Designing a minibinder against a pyocin immunity protein

The starting design is an 83-residue minibinder with four helices, resting against strands and loops of its target, a pyocin immunity protein.

Target: MTTKIEDCAKGIGKSHSILVVESVIPNKSLQFQFKGDDEPYMSIEDGLSLGFSEGKILQHVYVTLLKTVEGTKEYKGPLPEPLIKHINQSWVRERFGTPVDSRGPVTLPVLGKKGGWDAYSLDPEVYGSVRMIFQYTESLSVNVIHFKQQ

Starting design: GDDDDDDEERKAKILKKIFAAANRGDGDKTPSAEEFEELLDEVKRIARKRRLRRELRKALKAIKKYLPDPQGQKTIDRFLDLI

Modelled complex:
Amino acid sequence: MTTKIEDCAKGIGKSHSILVVESVIPNKSLQFQFKGDDEPYMSIEDGLSLGFSEGKILQHVYVTLLKTVEGTKEYKGPLPEPLIKHINQSWVRERFGTPVDSRGPVTLPVLGKKGGWDAYSLDPEVYGSVRMIFQYTESLSVNVIHFKQQ
Amino acid sequence: GDDDDDDEERKAKILKKIFAAANRGDGDKTPSAEEFEELLDEVKRIARKRRLRRELRKALKAIKKYLPDPQGQKTIDRFLDLI
């Protein structure tokens, strides 16, 4: 039995219609953020959302572990092993090693400090060309796990 | 003065909303199309002052550089094209 997150991440590279037929995602209309936007998204459940290409190919899976804005909802479903809800950069790097790509902490004008992110390549035989990205708060807690098509 | 303090507060509020809209990892906080249009209008109004427009553009470029994916970057570009 696989988690919903694993099923979505393995679905990266597949079309919306195929994902609906395979029961990976619900049969819901895709949404666009603004007029002229050509890269739609779908909110699956609290803290779990998907981003699609212009051709409606799944490219992104976002899992929100910690809210960063009042009223934000966190993902409450099962996480694929070895992931757990309360993790930080030290835990991530001990578990997954040196990231294949990263951004260090930065101070954004007005917005203040952000903790950066670490990216890891997933097993291509299981996931294809997909990166798992851990995004960090100022305190280096993981607030979002992002699976992205390469 | 007081007008400058109000402008700085408005700028900060706008940039926080823009970052939330562009940081697609917080999917349930993606603004509705109506909320997004309201944000565009707010940005247009505050950008009427040349100093604030210049500061907004600088901040938006920094956010764009930080973001890990092109969907969020495209959202930032929508605001940059507006001003």

Binder helices 1 and 3 cover the target's nonpolar P109, V110 and L111, with binder Y66 nestled against target R103, V106 and L108. The loop after helix 1 lies along target Y41, T64 and T72, while helices 2 and 4 meet target Q33 and F34.

All structures and binding changes here are computed by a model, not measured. Each design makes one change to the incumbent, the best binder so far.

Would D to Q at position 26 hurt the binder's grip?

Prediction: No, it would improve it. In the binder's loop, D26 only rests against target T72. Q26 lies against target Y62 and V144, and its backbone hydrogen-bonds to target S49 and T64. The longer, neutral side chain may seat the loop better on these strands. This design becomes the incumbent.

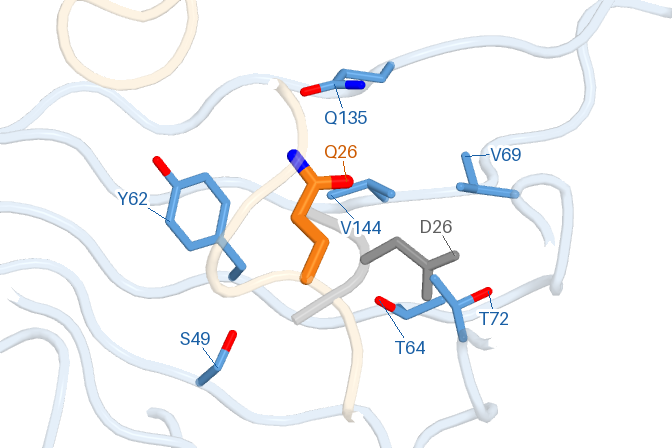
D to Q at position 26, old side chain gray and new orange, with target residues including S49, Y62 and T64 in blue. These views use one predicted model apiece and draw its polar contacts as dashes; some don't hold up in repeat predictions, and the text doesn't count them.

Would D to L at position 28 raise or lower binding relative to the incumbent?

Prediction: Lower it, most likely. Leucine escapes the like charge of target D46 and meets target V69 and T72, but gives up aspartate's hydrogen bond to target S43. That polar contact seems to be worth more. The binder keeps D28.

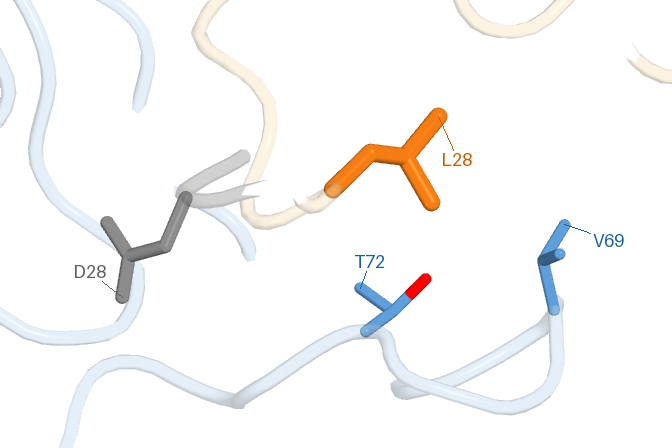
D to L at position 28, with the old binder overlaid on the new pose, beside target V69 and T72.

With T to L at position 30, is the binder stronger or weaker?

Prediction: Stronger. Both side chains touch target Y41 from the binder's loop, but the larger, nonpolar leucine probably suits the aromatic ring better. Binder Q26 also trades its hydrogen bond to target T64 for one to T72. L30 joins Q26 in the incumbent.

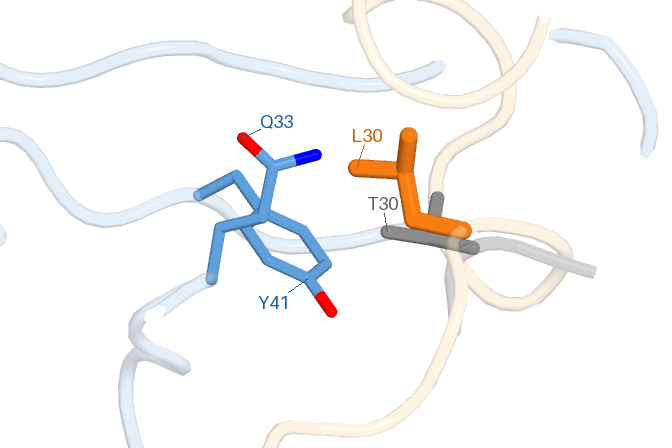
T to L at position 30, with target Q33 and Y41.

Does Q to S at position 71 enhance binding?

Prediction: No, it reduces binding. From helix 4, binder Q71 lies against target E39 and H60 and hydrogen-bonds to the backbone of target F52. Serine bonds to E39 and H60 instead, apparently too short to reach F52. Glutamine stays.

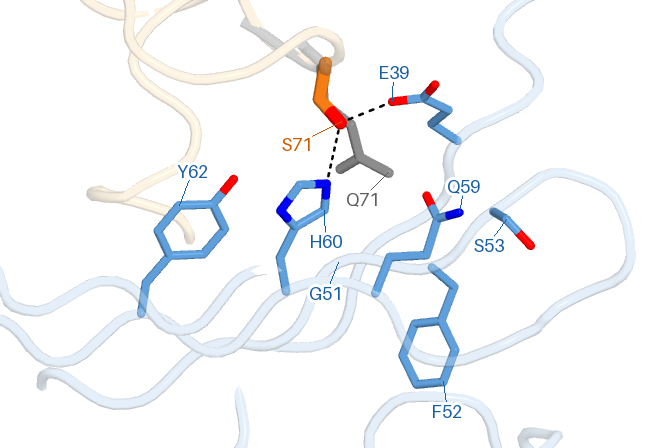
Q to S at position 71, with target E39, F52 and H60.

Would K to R at position 16 loosen the binder's hold?

Prediction: No, binding should hold steady. Lysine in helix 1 leans on target V110, while arginine only grazes V110 and L111. Both are positive, and this nonpolar patch seems indifferent to the swap. The incumbent stands.

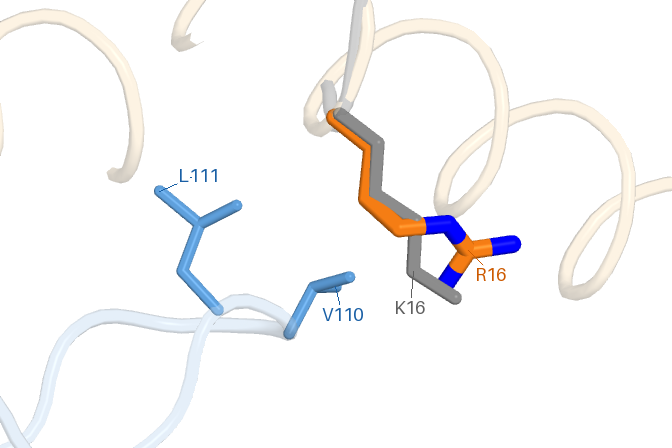
K to R at position 16, with target V110 and L111.

Should P to I at position 31 raise or lower binding?

Prediction: Lower it, most likely. Proline has no lasting target contact, and isoleucine merely brushes target Y41. Binder G25 and Q26 lose hydrogen bonds to target S49 and T72, respectively, so proline's rigidity may help shape the loop. Proline stays.

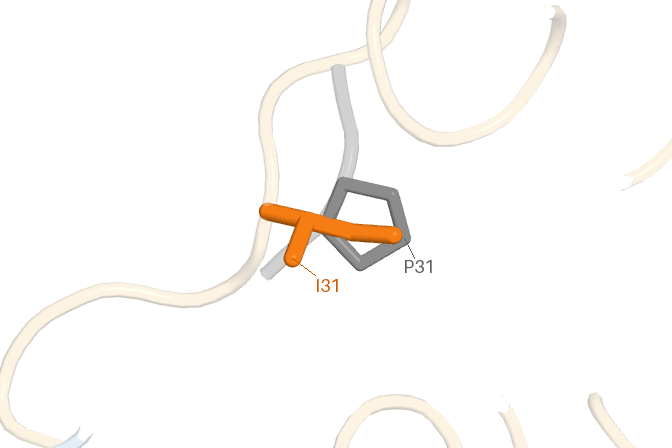
P to I at position 31, with no target residue near enough to draw.

Would Q to L at position 71 give a stronger or weaker binder?

Prediction: Much weaker. Leucine still meets target E39 and H60, but its side chain cannot hydrogen-bond to target F52. Serine loses that bond too, suggesting the site needs both reach and a polar tip. The change is dropped.

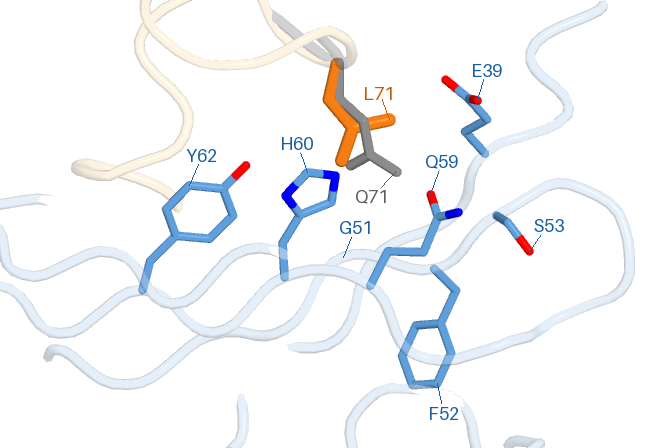
Q to L at position 71, with target E39, F52 and H60.

Does P to D at position 70 improve binding?

Prediction: No, it reduces binding. Proline, at the start of helix 4, sits against target H60 and K148. Aspartate holds no steady contact, despite the nearby positive lysine. The ring's fit appears to matter, and the binder keeps it.

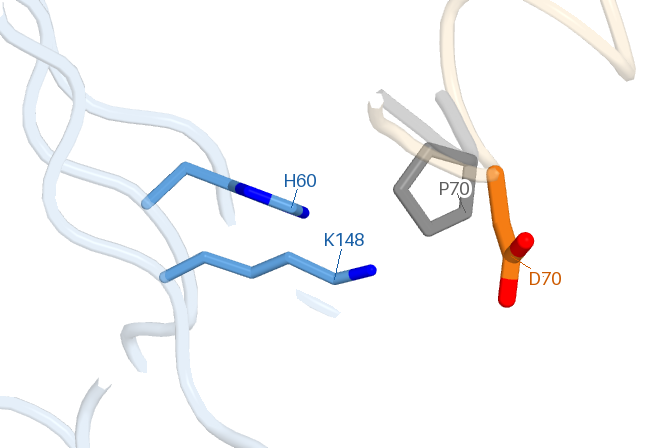
P to D at position 70, with target H60 and K148.

Would A to T at position 59 hurt the binder's grip?

Prediction: Yes, it would weaken binding. Either residue in helix 3 touches target P109, so the local contacts do not explain the loss. Alanine remains.

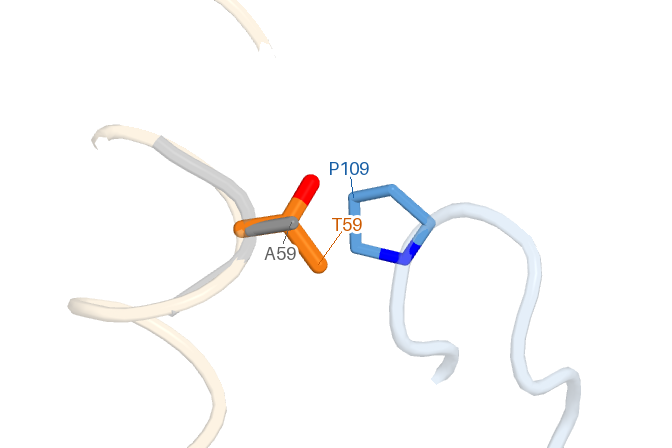
A to T at position 59, with target P109.

Would you expect A to N at position 20 to raise or lower binding?

Prediction: Lower it, most likely. Alanine in helix 1 hardly reaches target V69, whereas asparagine presses against it. A polar amide may suit valine poorly, and binder R24 and G25 also lose hydrogen bonds to the target. The incumbent is unchanged.

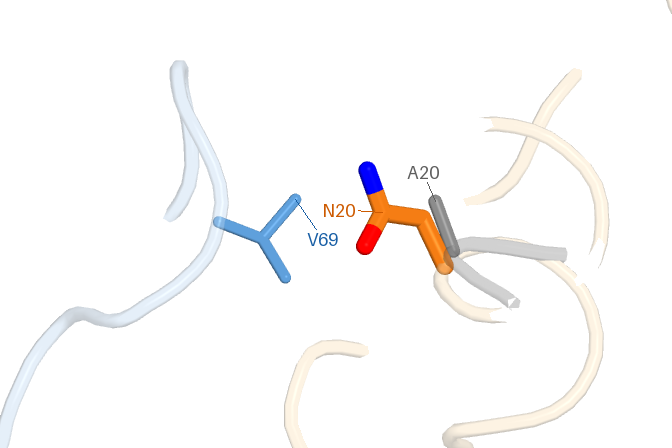
A to N at position 20, with target V69.

After F to Y at position 36, would you call the binder stronger or weaker?

Prediction: Much weaker. Phenylalanine in helix 2 lies against target Q33 and F34, but tyrosine retains only F34. The added hydroxyl may not fit there, or may be costly to bury. Phenylalanine stays.

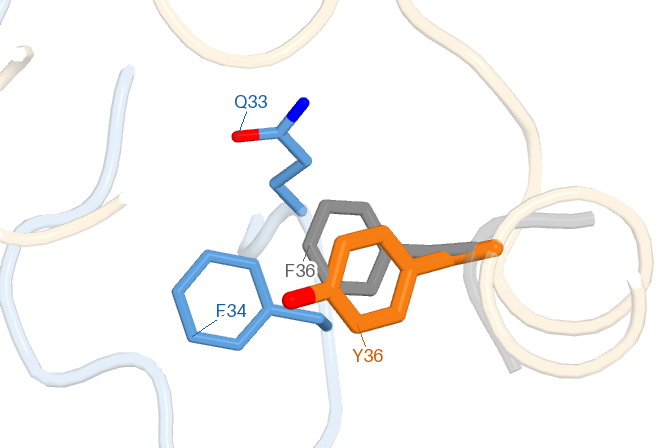
F to Y at position 36, with target Q33 and F34.

Does K to F at position 65 enhance binding?

Prediction: No, it greatly reduces binding. The backbone hydrogen bond from helix 3 to target R103 survives, and the ring adds contact with that arginine. These contacts leave so large a loss unexplained. Lysine is kept.

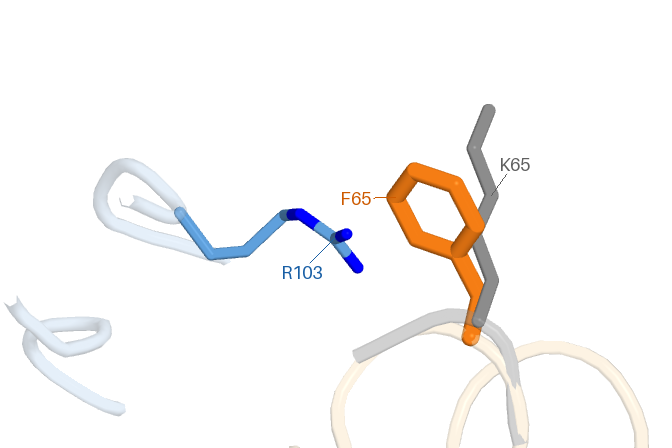
K to F at position 65, with target R103.

Would A to V at position 33 loosen the binder's hold?

Prediction: No, it would tighten it. Alanine in helix 2 just skims target Q33. Valine settles against target K35, plausibly along the lysine's nonpolar stem, and binder E37 now meets K35 too. V33 joins Q26 and L30 in the incumbent.

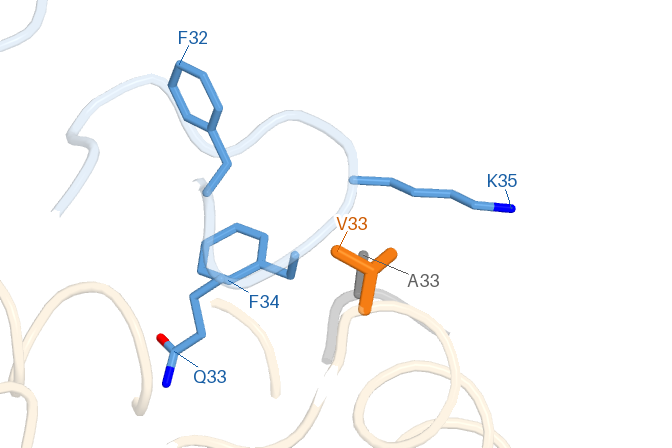
A to V at position 33, with target Q33, F34 and K35.

Relative to this incumbent, would Q to S at position 71 raise or lower binding?

Prediction: Lower it, and sharply. Serine again hydrogen-bonds to target E39 and H60, which apparently cannot replace glutamine's bond to the target's F52 backbone. Glutamine stays.

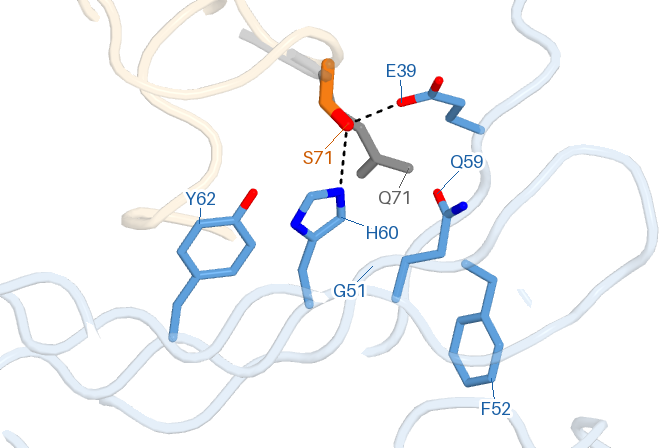
Q to S at position 71, with target E39, F52 and H60.

With binder V33 in place, does P to I at position 31 make a stronger or weaker binder?

Prediction: Much weaker. Neither residue does more than graze target Q33, yet binder G25, D28 and K29 all lose contacts. This again suggests an indirect effect through loop shape. Proline remains.

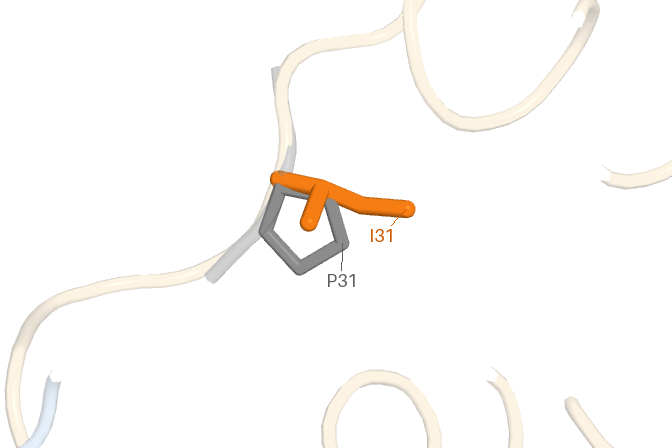
P to I at position 31, with no target residue close enough to show.

Does E to K at position 37 enhance binding?

Prediction: No, it reduces binding greatly. Glutamate in helix 2 rests against target K35, whereas lysine finds no lasting partner. Reversing the charge probably turns attraction into repulsion. Glutamate is kept.

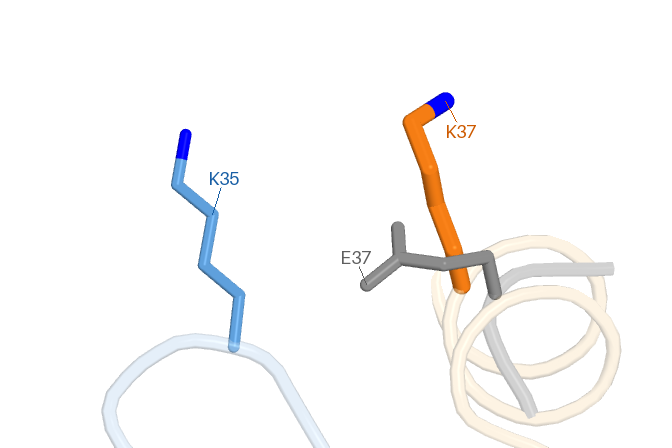
E to K at position 37, with target K35.

The best design combines D to Q at position 26, T to L at position 30 and A to V at position 33. It is predicted to bind far better than the start, and its interface is modelled with confidence.

Final design: GDDDDDDEERKAKILKKIFAAANRGQGDKLPSVEEFEELLDEVKRIARKRRLRRELRKALKAIKKYLPDPQGQKTIDRFLDLI

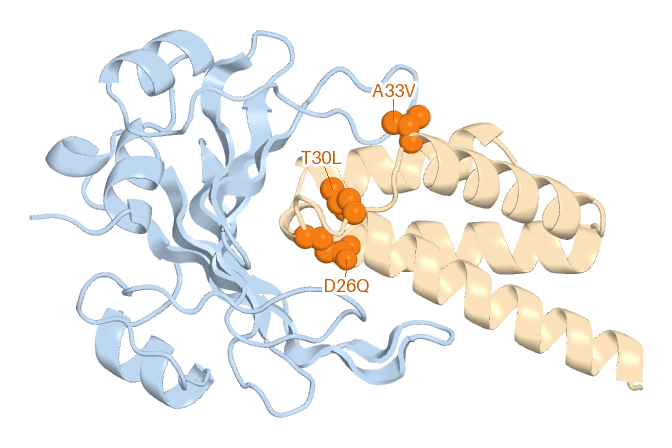
The final complex, target pale blue and binder pale orange, with side chains that differ from the start as orange spheres.

So what does this target want? The predictions favor nonpolar side chains at binder positions 30, 33 and 36: leucine on target Y41, valine on K35 and phenylalanine on Q33 and F34. They favor glutamine at binder position 26, ultimately bonded to target T72, and at 71, reaching the target's F52 backbone. Binder L15, F19, I63 and Y66 cover the target's stretch from V106 to W117, and binder R24 and K74 form salt bridges at its acidic D37 and D38 patch, though none of these is varied here.

The predictions also favor keeping the binder's prolines at 31 and 70, small alanines at 20 and 59, and acidic residues at 28 and 37. They argue most strongly against a hydroxyl on the ring at 36, phenylalanine at 65, a positive charge facing target K35, and replacing binder P31 or Q71.